Designing a minibinder against an HD domain-containing protein

The starting design is a 63-residue minibinder whose two helices, joined by a loop, lie against a largely helical surface of its target, an HD domain-containing protein from Eubacteriales.

Target sequence: MDKLLDLTRDFDAAKAAFEAYLDEYDRADDKIHLKIVHTYGVVDASEDIARRMGLDEEDVQLAKVIGLLHDIGRFEQIRRFDSFEPGTM

Starting design: MSEAALEERLERAVSILRRARDPLRGAVRFLVGGPNAALAEEALDSGEPLAEILAELYRLDRQ

In silico complex, binder last:
């Protein structure tokens, strides 16, 4: 089994990897902090929806990992470019 | 809601979520490859499809 596939099916493992990845970023920066809060809010909402629809545990885990990673590129964007700079995404 | 309608809704939700597999592969590369990856554009490209997939799931939930 591919390690990448395992993370998409195991939210706890994905979260641990995500938190380790974030160790390189300044979590006290306002934009970084808000993005983290938003990310976990989306994880919770996506889990709630998946469970209410009756999805099995594998697909609930998938919904949570999607929520966890949906903004993953934004952390590097914030670090590389001050959000006040032209061209920031 | 009938049993058939519930099954159709479940199958639609699974279909929506399972489309995330390819963009998730890109996003996970950033997690396991570590920070300072030269692939910042690839990370951004991976996240946008995931956000769109979540939006579809949320719309289905509201129906």
């Amino acid at each position: 089994m591919d390690k990448l596939l395992d993370l998409t099916r195991d939210f706890d493992a994905a979260k641990a990897a995500f938190e380790a990845y974030l160790d390189e970023y300044d979590r006290a920066d306002d934009k970084i902090h808000l993005k983290i809060v938003h990310t976990y809010g989306v994880v919770d909402a996506s889990e709630d929806i998946a469970r209410r629809m009756g999805l099995d545990e594998e697909d609930v885990q998938l919904a949570k990992v999607i929520g966890l990673l949906h903004d993953i590129g934004r952390f590097e964007q914030i670090r590389r470019f001050d959000s006040f700079e032209p061209g920031t995404m | 809601m009938s049993e058939a309608a519930l099954e159709e809704r479940l199958e639609r939700a699974v279909s929506i979520l399972r489309r995330a597999r390819d963009p998730l592969r890109g996003a996970v590369r950033f997690l396991v490859g570590g920070p300072n990856a030269a692939l910042a554009e690839e990370a951004l490209d991976s996240g946008e499809p995931l956000a769109e997939i979540l939006a579809e799931l949320y719309r289905l939930d509201r129906q």

On the binder's first helix, Leu17, Leu24, Val28 and Leu31 meet a mostly hydrophobic stretch of the target. On the second, Leu50 and Leu54 rest against target Ile66 and His70, while Leu57, Tyr58, Leu60 and Asp61 gather around target Ile49 and Met53. Each variant is made from the best design so far, called the parent, and compared with it. All structures and outcomes here are computed predictions, plausible but untested by experiment.

1. What happens when Leu24→Ser and Leu54→Ala are made together? The variant ranks far lower, and the model cannot place it reliably. In the parent, Leu24 nestles among target Thr8, Val65, Ile66 and Leu69, and Leu54 reaches the same Ile66 from the second helix. Shortening both, and making one polar, probably hollows out the hydrophobic centre of the interface.

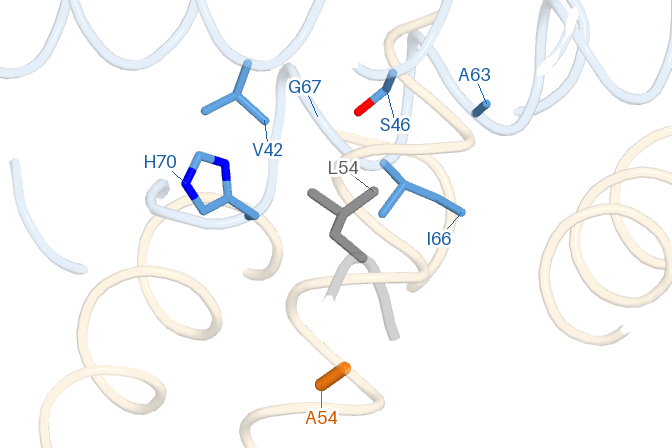
Leu54→Ala, overlaid on the parent's pose, with the old side chain gray, the new one orange and target residues, including Ile66 and His70, blue. The close-ups each come from a single predicted structure, whose polar contacts are dashed; the text follows the consensus of the predictions, so the two can differ.

2. How does the design fare with Leu31→Met and Ala37→Pro? It comes out ahead in the prediction and becomes the parent. Met31 keeps leucine's contacts with target Ala17, Phe18, Tyr21 and Leu69, and its flexible chain also reaches Ile72. Pro37 grazes target Glu76 and Arg80, where alanine had no steady contact, and binder Pro35 gains target Tyr21 and Tyr25. A fuller pocket or a steadier loop could be responsible.

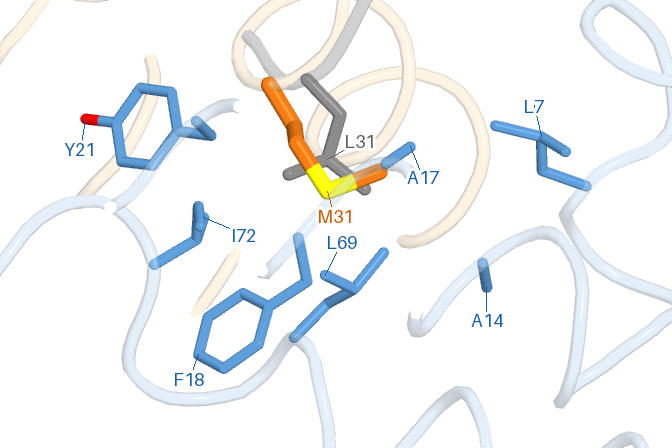
Leu31→Met among target Ala17, Phe18, Tyr21, Leu69 and Ile72.

3. What do Ala13→Leu and Leu57→Ile do to predicted affinity? They lower it. Leu13 adds target Met53 to its Leu55 contact, while Ile57 gives up Met53 and keeps Ile49. Binder Leu54 gains target Val42 and Gly67, but Tyr58 loses its hydrogen bond to target Ser46. The reshaped side chains may seat the second helix less favorably.

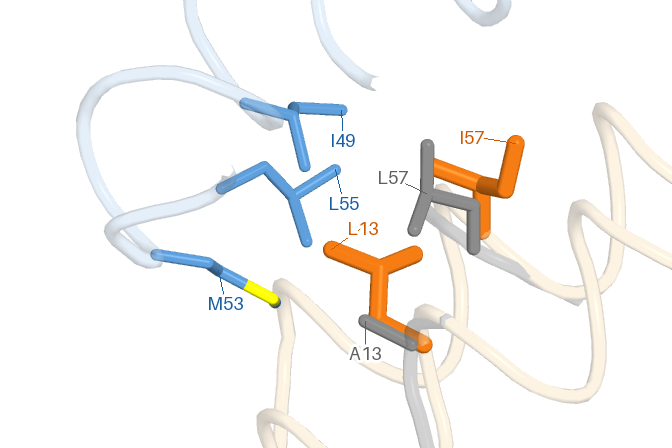
Ala13→Leu and Leu57→Ile beside target Ile49, Met53 and Leu55.

4. Where does a variant with Leu10→Arg, Val32→Leu and Ser46→Ala rank? It ranks higher, so all three mutations pass into the new parent. Position 10 moves from target Leu55 to Gly54, while binder Val14 picks up target Leu55 and Asp59, and Leu17 gains target Leu62. Leu32 settles against target Leu4 and Leu7, where valine only brushed Leu7. Binder position 46 stays clear of the target, though alanine may stabilize its helix. Added hydrophobic packing is a plausible cause, but no mutation is tested alone.

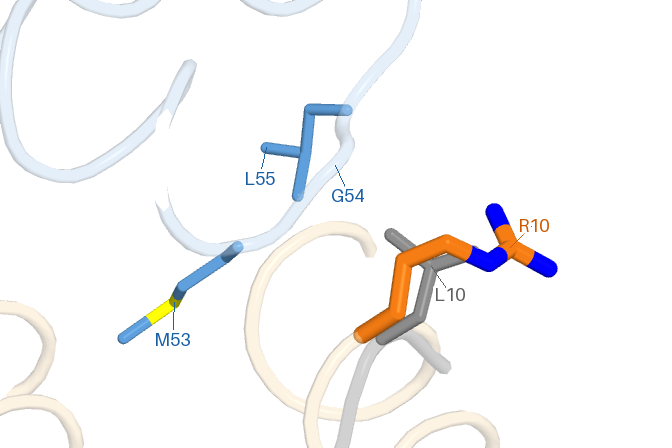
Leu10→Arg next to target Met53, Gly54 and Leu55.

5. Do Arg9→Gln, Leu44→Ile and Asp61→Tyr help or hinder? Together they are predicted to impair binding. Gln9 makes fuller contact with target Met53, and Ile44 trades target Arg74 for Gln77. Tyr61 lies against target Arg52 but cannot keep aspartate's salt bridge. Binder Pro35 also loses target Tyr21 and Tyr25, and such losses may outweigh a new salt bridge from binder Glu41 to target Arg80.

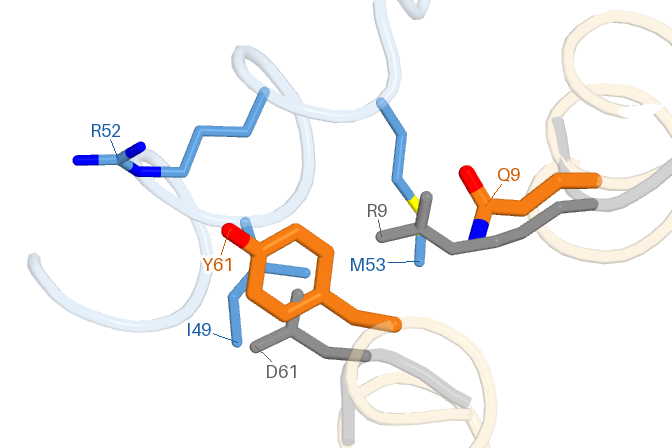
Asp61→Tyr and Arg9→Gln with target Ile49, Arg52 and Met53.

6. What follows from Ala20→Leu, Arg25→Ser and Pro37→Asp? Predicted affinity is much lower. Leu20 touches target Ile66 as alanine did, and Ser25 loses faint contacts with target Leu5 and Thr8. Asp37 exchanges proline's contact with target Glu76 for a salt bridge to Arg80. These contacts do not explain so large a drop; crowding at position 20 or the loss of proline's rigidity might.

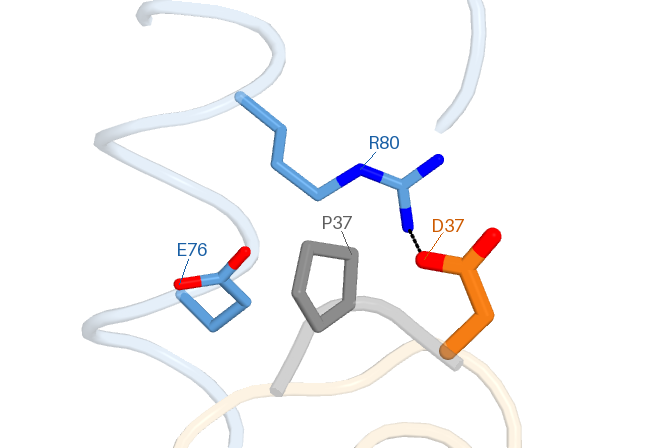
Pro37→Asp near target Glu76 and Arg80.

7. How do Ala20→Lys, Arg25→Met and Leu32→Met compare with the parent? The variant comes out behind in the prediction. Met25 lies against target Leu4, Leu5 and Thr8, and Met32 retains target Leu4 and Leu7. However, Lys20 loses target Ile66, and binder Leu24 loses target Leu69. Both larger residues tried at position 20 accompany a drop, suggesting that a small one suits this spot, although other mutations are present each time.

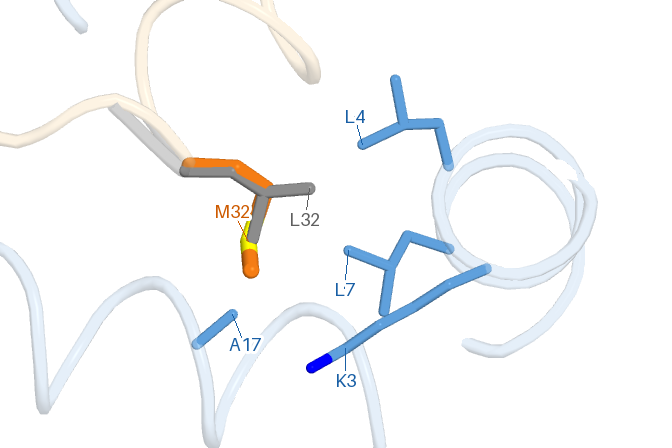
Leu32→Met alongside target Lys3, Leu4, Leu7 and Ala17.

8. What is the effect of Arg21→Thr, Met31→Leu and Leu60→Tyr? The ranking hardly moves, and the parent is kept. Thr21 removes a positive charge close to target Arg9, and Tyr60 preserves the contact with target Met53. Leu31 no longer reaches target Ile72. Relief of repulsion may offset lost packing, or methionine may simply offer little over leucine here.

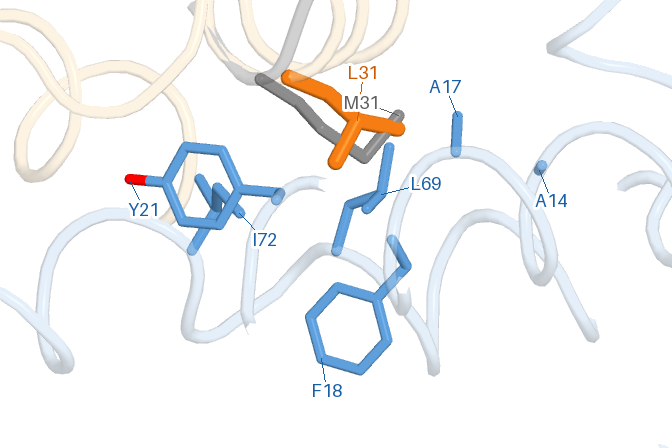
Met31→Leu with target Phe18, Tyr21, Leu69 and Ile72.

9. What if Pro35→Gly accompanies Leu44→Ile and Asp61→Tyr? Predicted affinity is about the same, and the parent stays. In the loop, Gly35 only skims target Tyr21 and Glu76, where proline rested on Tyr21, Glu24 and Tyr25. Ile44 shifts from target Gly73 and Arg74 to Gln77, and Tyr61 again forfeits the salt bridge to target Arg52. Neither that bridge nor the loop packing seems essential, so their loss is a doubtful explanation for variant 5.

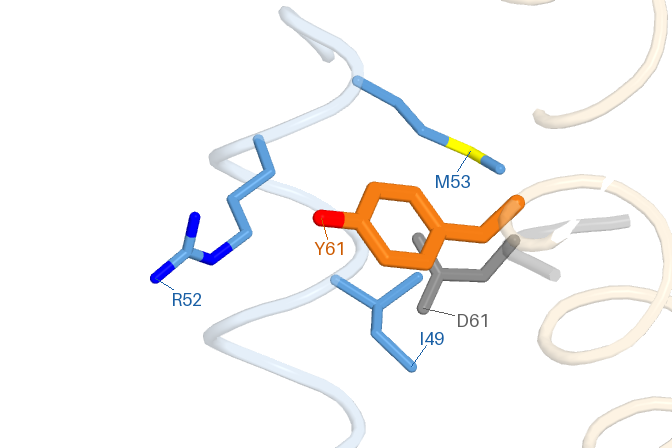
Asp61→Tyr beside target Ile49, Arg52 and Met53.

10. How does the model judge Arg21→Lys, Leu24→Ile and Pro35→Ala? It ranks the variant far lower. Lys21 lightly touches target Thr8, and Ala35 makes no lasting contact. Ile24 gains target Leu62 but loses Leu69, while binder Phe30 comes away from target Tyr21. Since variant 9 tolerates losing Pro35, position 24 is the likelier cause: isoleucine branches nearer the backbone and may fit this pocket poorly despite being similarly hydrophobic.

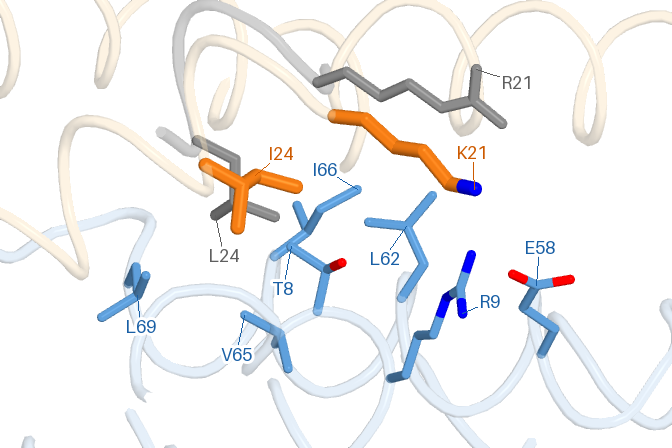
Leu24→Ile and Arg21→Lys among target Thr8, Arg9, Leu62, Val65, Ile66 and Leu69.

11. What comes of Leu50→Phe and Tyr58→Leu, both on the second helix? The pair is predicted to impair binding. Phe50 keeps target Ile66 and His70 but loses Leu69. Leu58 has no hydroxyl to hydrogen-bond with target Ser46 and scarcely reaches Ile49. Either loss could matter, and a new backbone hydrogen bond between binder Pro37 and target Arg80 apparently does not compensate.

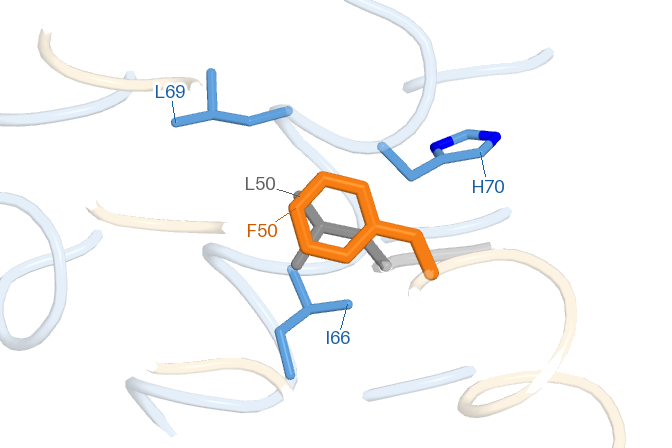
Leu50→Phe with target Ile66, Leu69 and His70.

12. Where do Leu24→Ile and Met31→Glu leave the design? It falls far behind in the prediction, with no dependable placement on the target. Met31 normally sits among nonpolar and aromatic target residues, including Phe18, Leu69 and Ile72. Burying a carboxylate there would probably be costly, because it must shed its water. The isoleucine shared with variant 10 may also contribute.

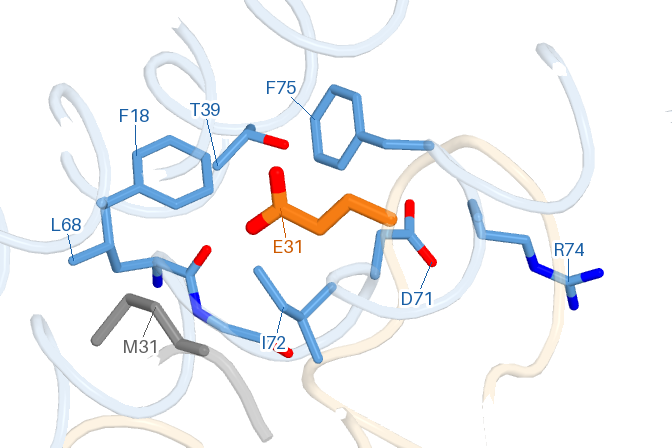
Met31→Glu, overlaid on the parent's pose, with target Phe18, Leu68, Leu69 and Ile72.

13. How do Tyr58→Arg and Asp61→Glu affect the ranking? The variant ranks lower. Glu61 preserves both the salt bridge to target Arg52 and the contacts with Ile49 and Met53. Arg58 still leans on target Ile49 but loses the Ser46 hydrogen bond, and binder Pro35 loses target Tyr21 and Tyr25. That bond also disappears in variants 3 and 11, which suggests it is useful.

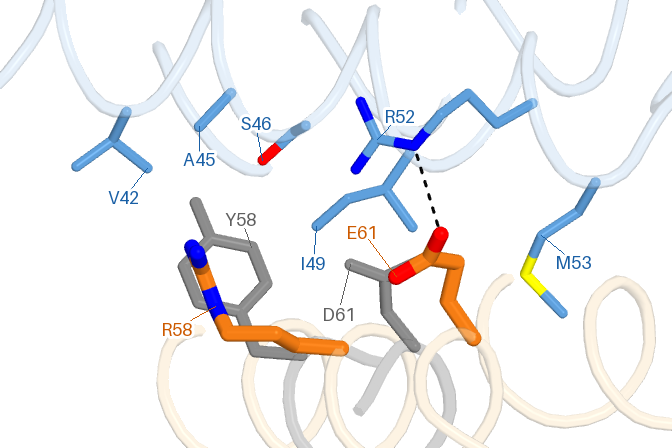
Asp61→Glu and Tyr58→Arg near target Ser46, Ile49, Arg52 and Met53.

14. What is predicted for Leu24→Gln with Pro35→Ser? Predicted affinity is far lower, and the bound arrangement is too uncertain to read contacts from. Glutamine brings a polar amide to where leucine met target Val65, Ile66 and Leu69. That mismatch probably matters more than losing the loop proline's contacts with target Tyr21, Glu24 and Tyr25, given variant 9.

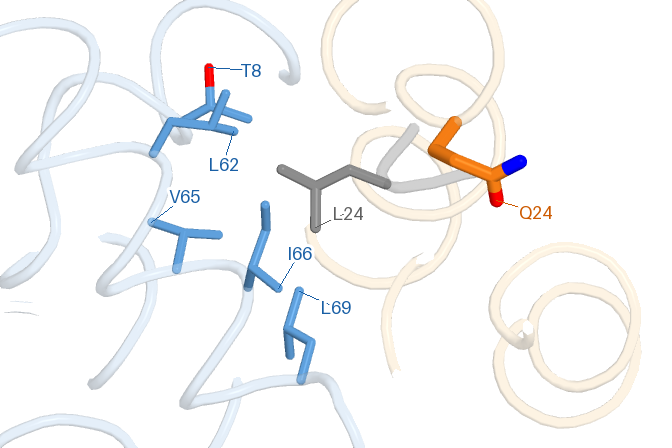
Leu24→Gln with target Thr8, Leu62, Val65, Ile66 and Leu69.

15. How does the interface respond to Met31→Phe and Leu60→Thr? These mutations are predicted to impair binding severely. Phe31 has the same target neighbours as methionine, and Thr60 still meets target Met53, so the contacts leave the result unexplained. A rigid ring may strain the pocket at 31, or the smaller, polar threonine may cover Met53 poorly and weaken its own helix.

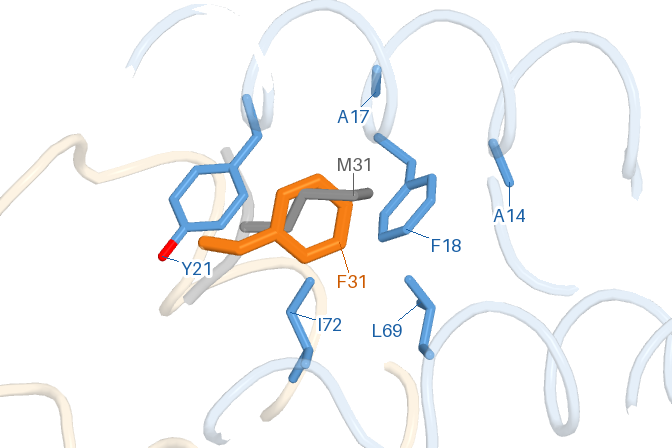
Met31→Phe among target Ala17, Phe18, Tyr21, Leu69 and Ile72.

16. What results from Arg21→Tyr, Leu60→Ile and Asp61→Leu? The variant is roughly level with the parent, which is retained. Tyr21 removes the charge near target Arg9 and meets target Leu4, Thr8 and Leu62, while binder Leu24 loses target Thr8 and Val65. Ile60 stays on target Met53, and Leu61 keeps target Ile49, Arg52 and Met53 as neighbours without a salt bridge. Gains and losses may cancel.

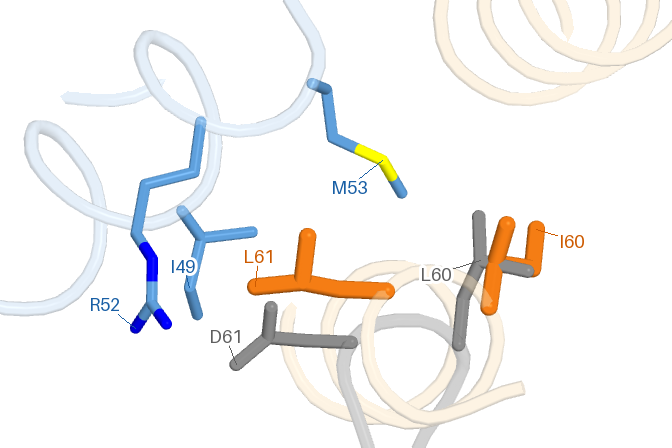
Asp61→Leu and Leu60→Ile beside target Ile49, Arg52 and Met53.

The best design overall is variant 4, carrying Leu10→Arg, Leu31→Met, Val32→Leu, Ala37→Pro and Ser46→Ala. It ranks far higher than the starting design, and its interface is modelled with confidence.

Final design: MSEAALEERRERAVSILRRARDPLRGAVRFMLGGPNPALAEEALDAGEPLAEILAELYRLDRQ

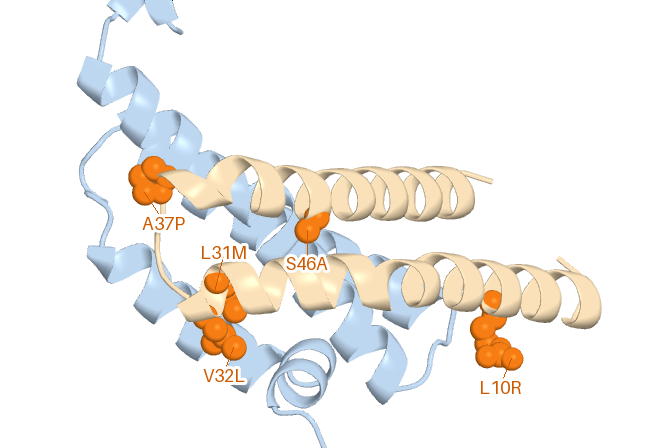
The final complex, with the target pale blue, the binder pale orange and side chains that differ from the start as orange spheres.

Against this target, the predictions favor a closely fitted hydrophobic face. They prefer leucine at binder position 24, facing target Val65, Ile66 and Leu69; every variant with serine, glutamine or isoleucine there ranks far lower, though always alongside other mutations. Position 31 appears to want methionine or leucine against target Phe18 and Tyr21, rather than a charge or a rigid ring. Binder Leu50 and Leu54 complete the cover over target Ile66 and His70.

Around this centre, the predictions favor a small residue at binder position 20 and a tyrosine at 58 that hydrogen-bonds to target Ser46. Leu32, against target Leu4 and Leu7, is worth keeping along with Arg10, Pro37 and Ala46, although their separate contributions are unknown. Binder positions 21, 35, 44, 60 and 61 accept some replacements, and the salt bridge to target Arg52 appears dispensable. The changes to avoid are those that put polar groups into the central pockets, shrink or awkwardly reshape the side chains filling them, or break the hydrogen bond made by binder Tyr58.